The target is the bacterial phosphate-specific transport system accessory protein PhoU.

Target sequence: MRDAFHEDLDKISDSLVEMTRLVGSAMSRATTALLDSDLGLAEGVIENDVQIDAIRDDIDEMAVQLIAQQQPVATDLRIVVTALHMASSLERMGDLAEHVAKVARLRYPHKAVPPQANATIVEMAQIAERLVAQAGSIIAAKDVDGAEALHADDDEMDRLHRDMFVLLVDEGWEGGTESAIDVTLLARYFERFADHAVSVARQVAYLVTGEWEHKRRVGAPA

Starting nanobody, numbered sequentially along its chain: QVQLQESGGGLVQAGGSLRLSCAGSGRFSGIITMAWFRQAPGKEREFVSSISLDDGITVYRDSVKGRFTIARDNAANAVYLQMNSLKPEDTAVYYCAAIDEEPASAYWGQGTQVTVSS

Predicted structure:
């Protein structure tokens, strides 16, 4: 029955929304630990990563049971595969938040981010947190077109990533080699986190509709 | 775990060229970036160039942009630094680094001396 399929898919979607919330919280707390050199908070983020992994495992199990019991074909199977890709991306985002927290822990009691890079890191973190929150809202609202609103922040994240390298290659860089490596890794973690959030949001159209042929009707005639 | 060996340094006159090589061995599964750093006498080690192993994006210190080219061997864990139009200011020990995606893990080679005479 298609009612049973949609009910099971709604359970998976609810778990995806919960993943976005946990991943967003993890990145917010990791960033705070990084900027404030807060060891306890950093260790809390690292320890709580198992929560995100557990939801991913639950989604995988729900998808297997859905396939075994309802034998979806064509469009419906594509929808289930899309949900699995979204869950994989969200788990990866949790790993990236954990990496940020590990940098904070490793450099404790010193701050990993030198003064020259601080403003850029703060802006990247704010964009990352905003993008994952928006991805969660798009999933929850089943907002087929919602990902279009994310392109400005995605472009700004790319600009900030390039700005970080401008700082590192400048003759006036005073952070030293260790900080240059740390900042390079941090910028990569934030940029990849944002890329995954945008990808998750873009996949909501497929998660909701599952229709390939109907993509063309989205475009306005003019 | 990761071992890096530089080669190709030496003495060259200003305006000349050298090609540095960095051969990597060991467990490379987490390495995301290969980079060159250099250290002139009495100065701190500074970034020269890097290449991302997943997308091939290259980054150069402003003072070497247009003169130096970093490249990787797609079949090996190796990177090269082609250094053209060398200046006395390029005189330094050049170090290869492999940057792990796990935080705080950078692996360093022993360094190779580059000396550019006037």
């Amino acid at each position: 029955m298609r009612d049973a399929f949609h009910e099971d898919l709604d359970k998976i979607s609810d778990s995806l929304v919960e993943m976005t919330r946990l991943v967003g919280s993890a990145m917010s707390r990791a960033t705070t630990a990084l900027l404030d050199s807060d060891l306890g908070l950093a260790e809390g983020v690292i320890e709580n990563d198992v929560q995100i992994d557990a939801i991913r495992d639950d989604i995988d199990e729900m998808a297997v049971q859905l396939i075994a019991q309802q034998q979806p074909v064509a469009t419906d199977l594509r929808i289930v595969v899309t949900a699995l890709h979204m869950a994989s991306s969200l788990e990866r985002m949790g790993d990236l938040a954990e990496h940020v927290a590990k940098v904070a822990r490793l450099r404790y009691p010193h701050k990993a981010v030198p003064p020259q890079a601080n403003a850029t890191i703060v802006e990247m973190a704010q964009i990352a947190e905003r993008l994952v929150a928006q991805a969660g809202s798009i999933i929850a609202a089943k907002d087929v077109d919602g990902a279009e609103a994310l392109h400005a922040d995605d472009d700004e994240m790319d600009r900030l990533h390039r700005d970080m390298f401008v700082l590192l290659v400048d003759e006036g860089w005073e952070g030293g080699t260790e900080s240059a490596i740390d900042v390079t890794l941090l910028a990569r973690y934030f940029e990849r986190f944002a890329d995954h959030a945008v990808s998750v949001a873009r996949q909501v159209a497929y998660l909701v509709t599952g229709e390939w042929e109907h993509k063309r009707r989205v475009g306005a005639p003019a | 775990q990761v071992q890096l060996q530089e080669s190709g340094g030496g003495l060259v006159q200003a305006g000349g060229s050298l090609r540095l090589s960095c051969a990597g061995s060991g467990r490379f599964s987490g390495i995301i970036t290969m980079a060159w750093f250099r250290q002139a006498p009495g100065k701190e080690r500074e970034f020269v160039s890097s290449i991302s192993l997943d997308d091939g994006i290259t980054v150069y210190r402003d003072s070497v942009k247009g003169r130096f080219t970093i490249a990787r061997d797609n079949a090996a864990n190796a990177v090269y630094l082609q250094m053209n139009s060398l200046k006395p200011e390029d005189t330094a020990v050049y170090y290869c680094a492999a940057i792990d995606e796990e935080p705080a893990s950078a692996y360093w080679g022993q360094g190779t001396q580059v000396t550019v005479s006037s």

All structures and effects on binding described here are computed predictions, not laboratory measurements.

## Candidate 1: Ser52Asp

Problem: How does the nanobody fare with Ser52Asp, which adds a negative charge to its CDR2 loop?

Solution: It is predicted to bind better. Serine only grazes target Arg188, whereas aspartate forms a salt bridge with it. The new charge pair apparently outweighs the loss of another, between binder Glu101 and target Arg92. This candidate becomes the parent, the design on which further mutations are made.

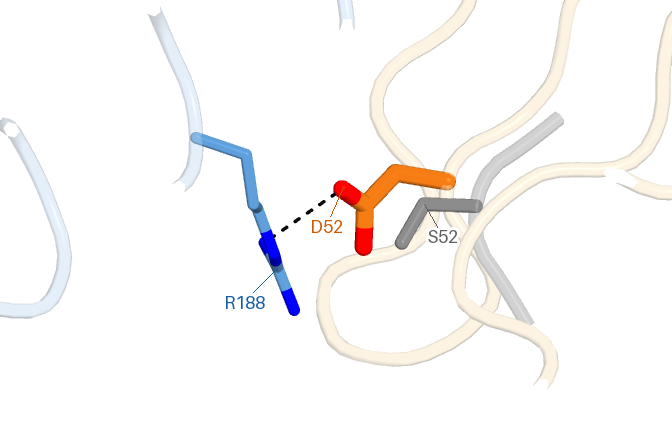
Ser52Asp, with the old side chain in gray, the new one in orange and target Arg188 in blue. In every panel, a dashed line is a polar contact in that particular model; the text counts only contacts that most of the models share.

## Candidate 2: Ile99Met

Problem: Ile99Met replaces a branched CDR3 side chain with a longer, more flexible one. What follows?

Solution: The calculation favors it. Isoleucine rests against target Ile181 and Leu185, while methionine reaches target Thr184. Binder Glu101 also recovers its salt bridge with target Arg92, so flexibility may let the loop settle more comfortably. The mutation is kept.

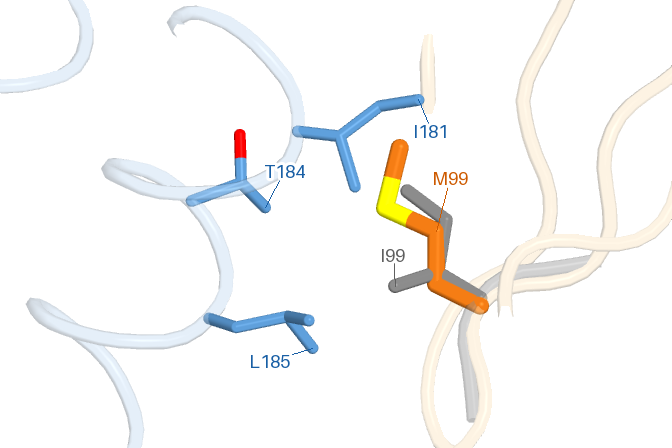
Ile99Met beside target Ile181, Thr184 and Leu185.

## Candidate 3: Val59Leu

Problem: What does the extra carbon of Val59Leu do in CDR2?

Solution: Predicted binding is essentially unchanged. Both side chains lie against target Phe165, suggesting that valine already supplies enough nonpolar surface for this ring. The parent keeps valine.

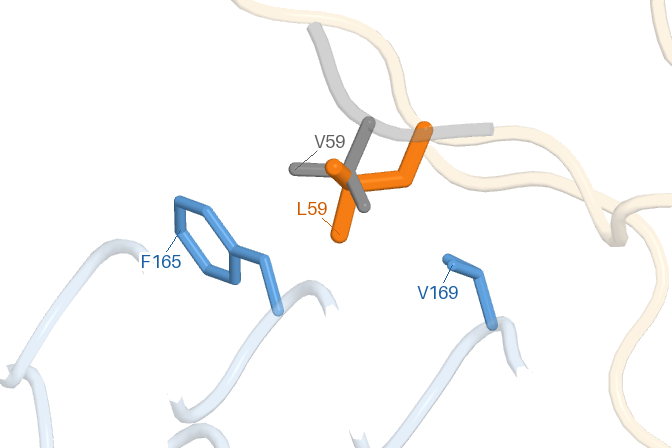
Val59Leu with target Phe165 and Val169.

## Candidate 4: Ala104Val

Problem: Ala104Val adds two methyl groups in CDR3. Does that matter?

Solution: Yes, this candidate is predicted to bind better. Alanine brushes target Leu106, Arg107 and Leu185, and valine makes only a glancing contact with Leu106, so the contacts do not explain the gain. Val104 joins Asp52 and Met99 in the parent.

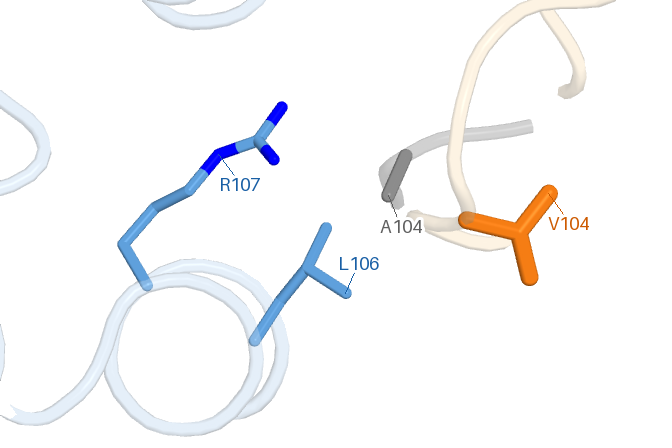
Ala104Val near target Leu106 and Arg107.

## Candidate 5: Ile32Phe

Problem: What happens when Ile32Phe puts an aromatic ring in CDR1?

Solution: The mutation is disfavored by the calculation. Phenylalanine keeps isoleucine's contacts with target Leu185 and Arg188 and adds Thr184, while binder Glu101 gains salt bridges to target Arg188 and Arg192. However, the binder's framework residues Phe37 and Phe47 lose touch with target Ala180 and Leu168, respectively. The ring may shift how the whole nanobody sits. Isoleucine stays.

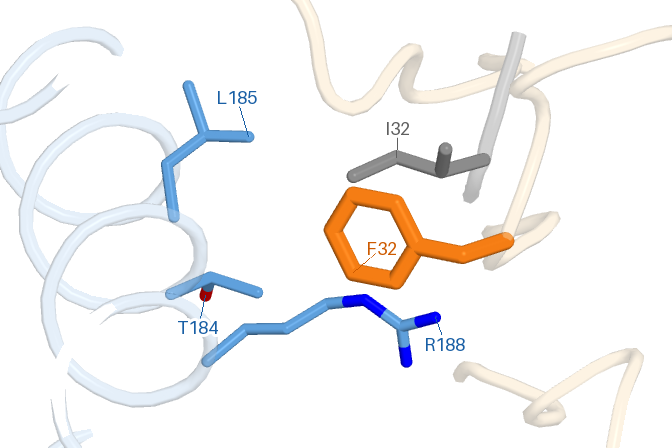
Ile32Phe beside target Thr184, Leu185 and Arg188.

## Candidate 6: Ser105Lys

Problem: Ser105Lys introduces a long, positive side chain in CDR3. What is the effect?

Solution: The candidate is predicted to bind far worse and is dropped. Serine lightly touches target Leu106, lysine finds no lasting partner, and binder Phe37 loses its contact with target Ala180. These small changes hardly account for the penalty, though an added positive charge may be unwelcome at a site rich in arginine.

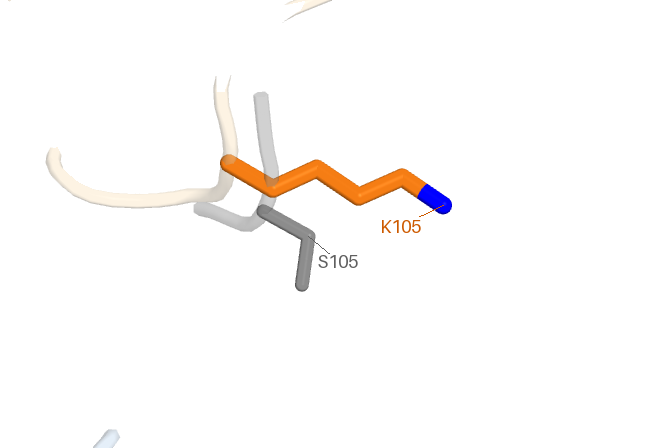
Ser105Lys, with no target residue close enough to be drawn.

## Candidate 7: Pro103Ala

Problem: How does the design respond when Pro103Ala removes a rigid ring from CDR3?

Solution: The calculation shows no clear preference. Proline nestles against target His99, Lys102 and Val103, whereas alanine has no consistent contact, and binder Glu102 loses its salt bridge to target Lys102. Neighbors seem to compensate: binder Val104 now meets target His99 and Lys102, and binder Glu101 leans on target Tyr189. The parent is unchanged.

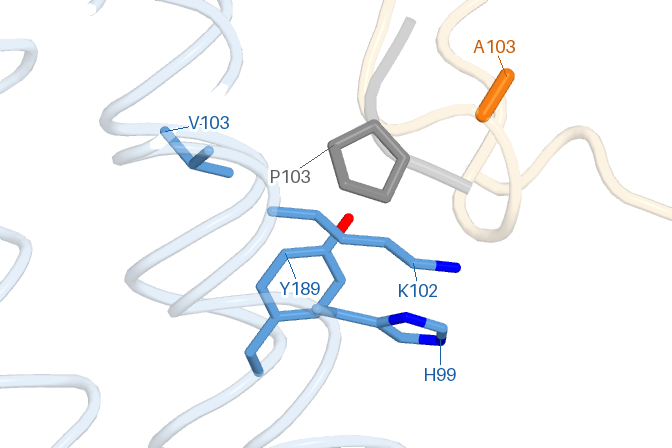
Pro103Ala with target His99, Lys102, Val103 and Tyr189.

## Candidate 8: Glu102Trp

Problem: Glu102Trp trades a CDR3 charge for a large aromatic group. How does the trade turn out?

Solution: It is strongly disfavored by the calculation. The salt bridge to target Lys102 gives way to packing against target His99 and Lys102. Farther off, binder Asp62 loses its packing with target Val169, and binder Ser63 loses a backbone hydrogen bond with target Glu171. Pro103Ala lost the same salt bridge without a net cost, so tryptophan's bulk probably contributes. Glutamate is retained.

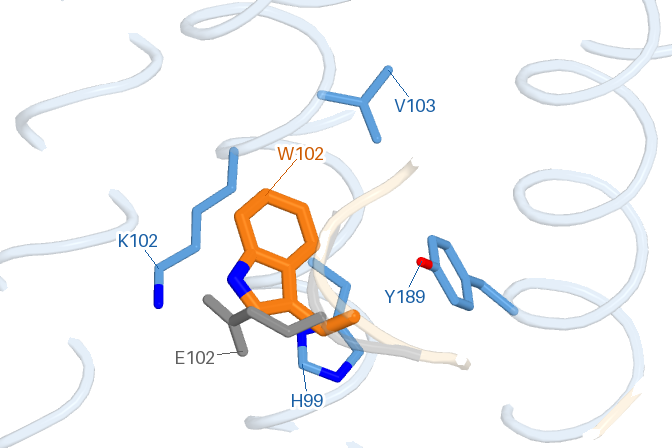
Glu102Trp near target His99, Lys102, Val103 and Tyr189.

## Candidate 9: Val59Thr

Problem: Val59Thr preserves this CDR2 residue's shape but swaps a methyl for a hydroxyl. What results?

Solution: The nanobody is predicted to bind worse. Threonine still touches target Phe165, but packing is lost between binder Phe47 and target Leu168, and between binder Asp62 and target Val169. Binder Val104 gains a contact with target Val103, while binder Glu46 approaches the like-charged target Glu171. Since leucine is tolerated, position 59 seems to need nonpolar character more than an exact size. Valine remains.

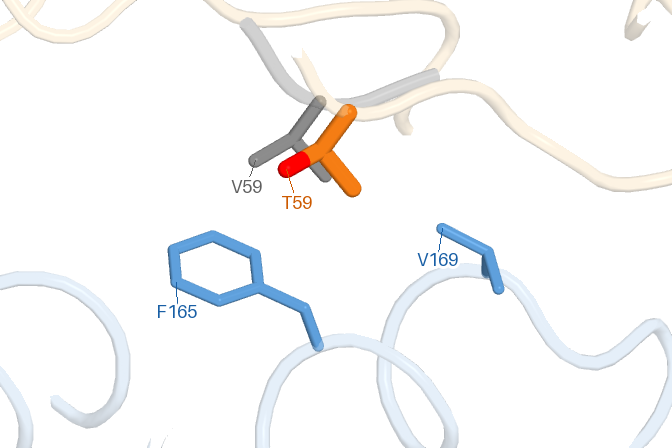
Val59Thr beside target Phe165 and Val169.

## Candidate 10: Pro103Trp

Problem: What if the CDR3 proline is enlarged, as in Pro103Trp?

Solution: The calculation disfavors this, and proline stays. Tryptophan holds none of proline's contacts with target His99, Lys102 and Val103. Binder Val104 takes up the latter two, and binder Glu102 loses its salt bridge to target Lys102. Alanine caused similar losses without a penalty, which suggests that the trouble is bulk with nowhere to settle.

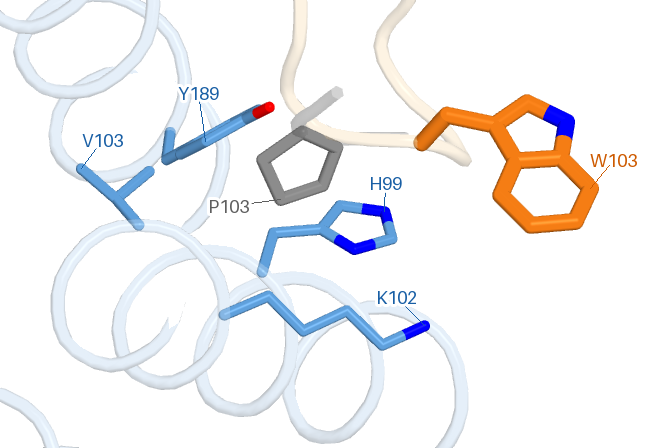
Pro103Trp with target His99, Lys102, Val103 and Tyr189.

## Candidate 11: Asp52Asn

Problem: Asp52Asn turns a CDR2 acid into an amide of similar size. How do they compare?

Solution: The amide version is predicted to bind worse. Asparagine lies against target Arg188 and hydrogen-bonds to it, but cannot form aspartate's salt bridge. With both serine and asparagine falling short, the charge itself appears to matter. Aspartate is kept.

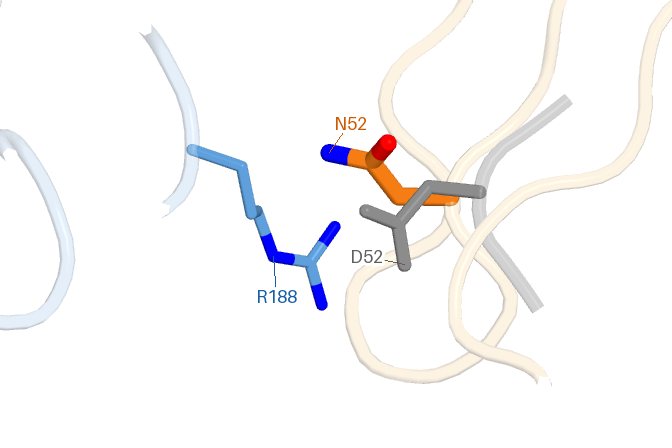
Asp52Asn beside target Arg188.

## Candidate 12: Glu101Leu

Problem: What comes of making a CDR3 acid hydrophobic with Glu101Leu?

Solution: This candidate is heavily disfavored by the calculation and is set aside. Leucine preserves the contact with target His99 and the backbone hydrogen bond to target Tyr189, and adds packing against that tyrosine. But the salt bridge to target Arg92 disappears, as does one between binder Asp54 and target Arg188. Nonpolar contact seems a poor substitute for these charge pairs.

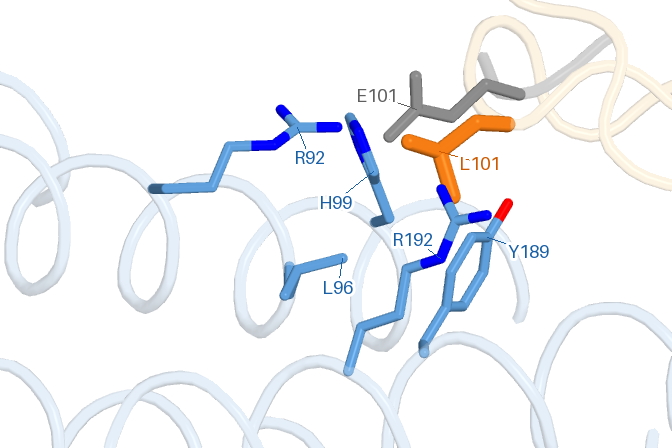
Glu101Leu with target Arg92, Leu96, His99, Tyr189 and Arg192.

## Candidate 13: Glu101Gln

Problem: Glu101Gln removes the same charge while keeping length and polarity. What is the outcome?

Solution: The design is predicted to bind worse. Glutamine has backbone hydrogen bonds with target His99 and Tyr189, but lacks glutamate's packing against His99 and its salt bridge to target Arg92. Polarity alone is apparently insufficient, and the parent stands.

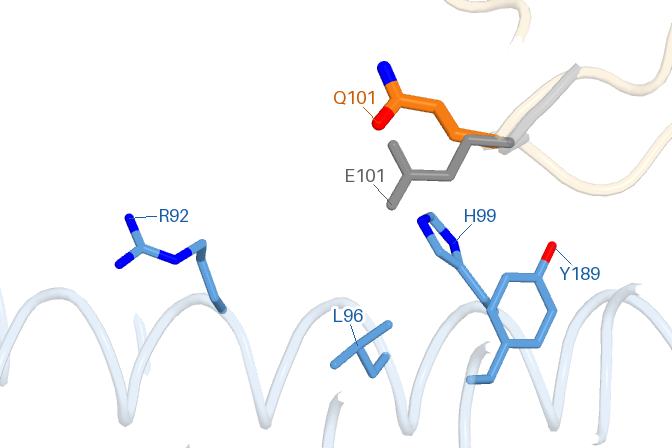
Glu101Gln near target Arg92, Leu96, His99 and Tyr189.

## Candidate 14: Ile32Tyr

Problem: How does CDR1 respond to the hydroxyl-bearing ring of Ile32Tyr?

Solution: The calculation strongly disfavors it. Tyrosine contacts target Leu185 and Arg188 as isoleucine does, and binder Glu101 gains a salt bridge to that arginine. Yet binder Phe37, Phe47 and Met99 part from target Ala180, Leu168 and Ile181, respectively. Both aromatic mutations here cost framework contacts, suggesting that a ring is too bulky. The parent keeps isoleucine.

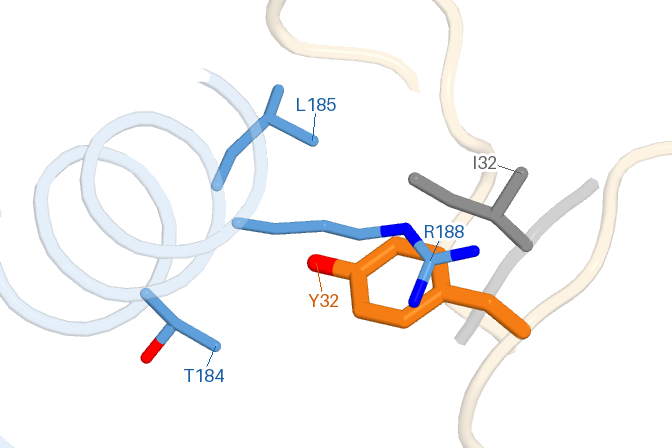
Ile32Tyr beside target Thr184, Leu185 and Arg188.

## Candidate 15: Glu101Arg

Problem: What does reversing a CDR3 charge with Glu101Arg do?

Solution: The result is predicted to bind far worse. The backbone hydrogen bond to target Tyr189 survives, but the salt bridge to target Arg92 and the packing against target His99 do not. Binder Phe47 also loses target Leu168. Repulsion from Arg92 plausibly adds to the cost of removing the acid, and the mutation is not kept.

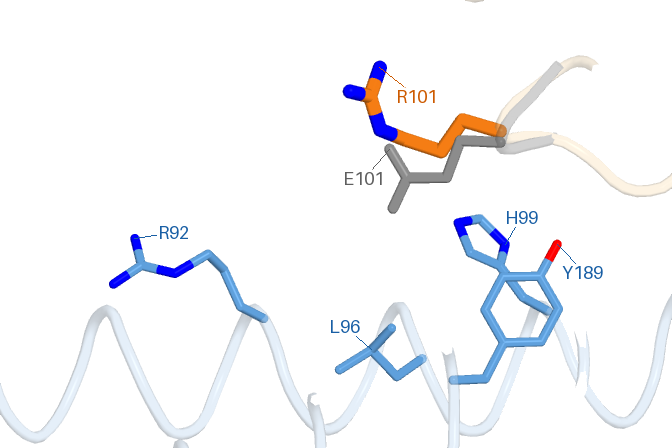
Glu101Arg with target Arg92, Leu96, His99 and Tyr189.

## What the predictions favor

The best design is candidate 4, carrying Ser52Asp + Ile99Met + Ala104Val. It is predicted to bind far better than the starting nanobody, and its interface is modelled with confidence.

Final sequence: QVQLQESGGGLVQAGGSLRLSCAGSGRFSGIITMAWFRQAPGKEREFVSSIDLDDGITVYRDSVKGRFTIARDNAANAVYLQMNSLKPEDTAVYYCAAMDEEPVSAYWGQGTQVTVSS

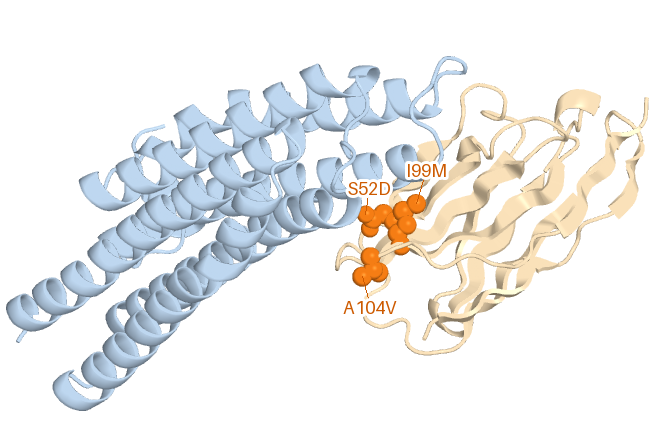
The final complex, with the target in pale blue, the binder in pale orange and the side chains that differ from the start as orange spheres.

The predictions favor acidic side chains facing PhoU's helical arginines. Binder Asp52 pairs with target Arg188, binder Asp54 with target Arg188 and Arg192, and binder Glu101 with target Arg92. At positions 52 and 101, even the matching amide is disfavored.

Alongside these charges, they favor moderately sized nonpolar residues: isoleucine at binder position 32 against target Leu185 and Arg188, valine or leucine at 59 against target Phe165, and methionine at 99, which in the final design meets both target Ile181 and Thr184. Valine is preferred to alanine at 104 for no evident structural reason, while 103 accepts proline or alanine.

The binder's framework residues Phe37, Phe47 and Trp108 together cover target Leu168, Val169, Thr177, Ala180 and Ile181. They are not tested directly, but several disfavored candidates lose some of this packing.

The calculations argue against aromatic bulk at binder positions 32, 102 and 103, positive charge at 101 and 105, and a hydroxyl at 59. Additional contacts are no guarantee of better predicted binding, especially when they come with losses elsewhere in the interface.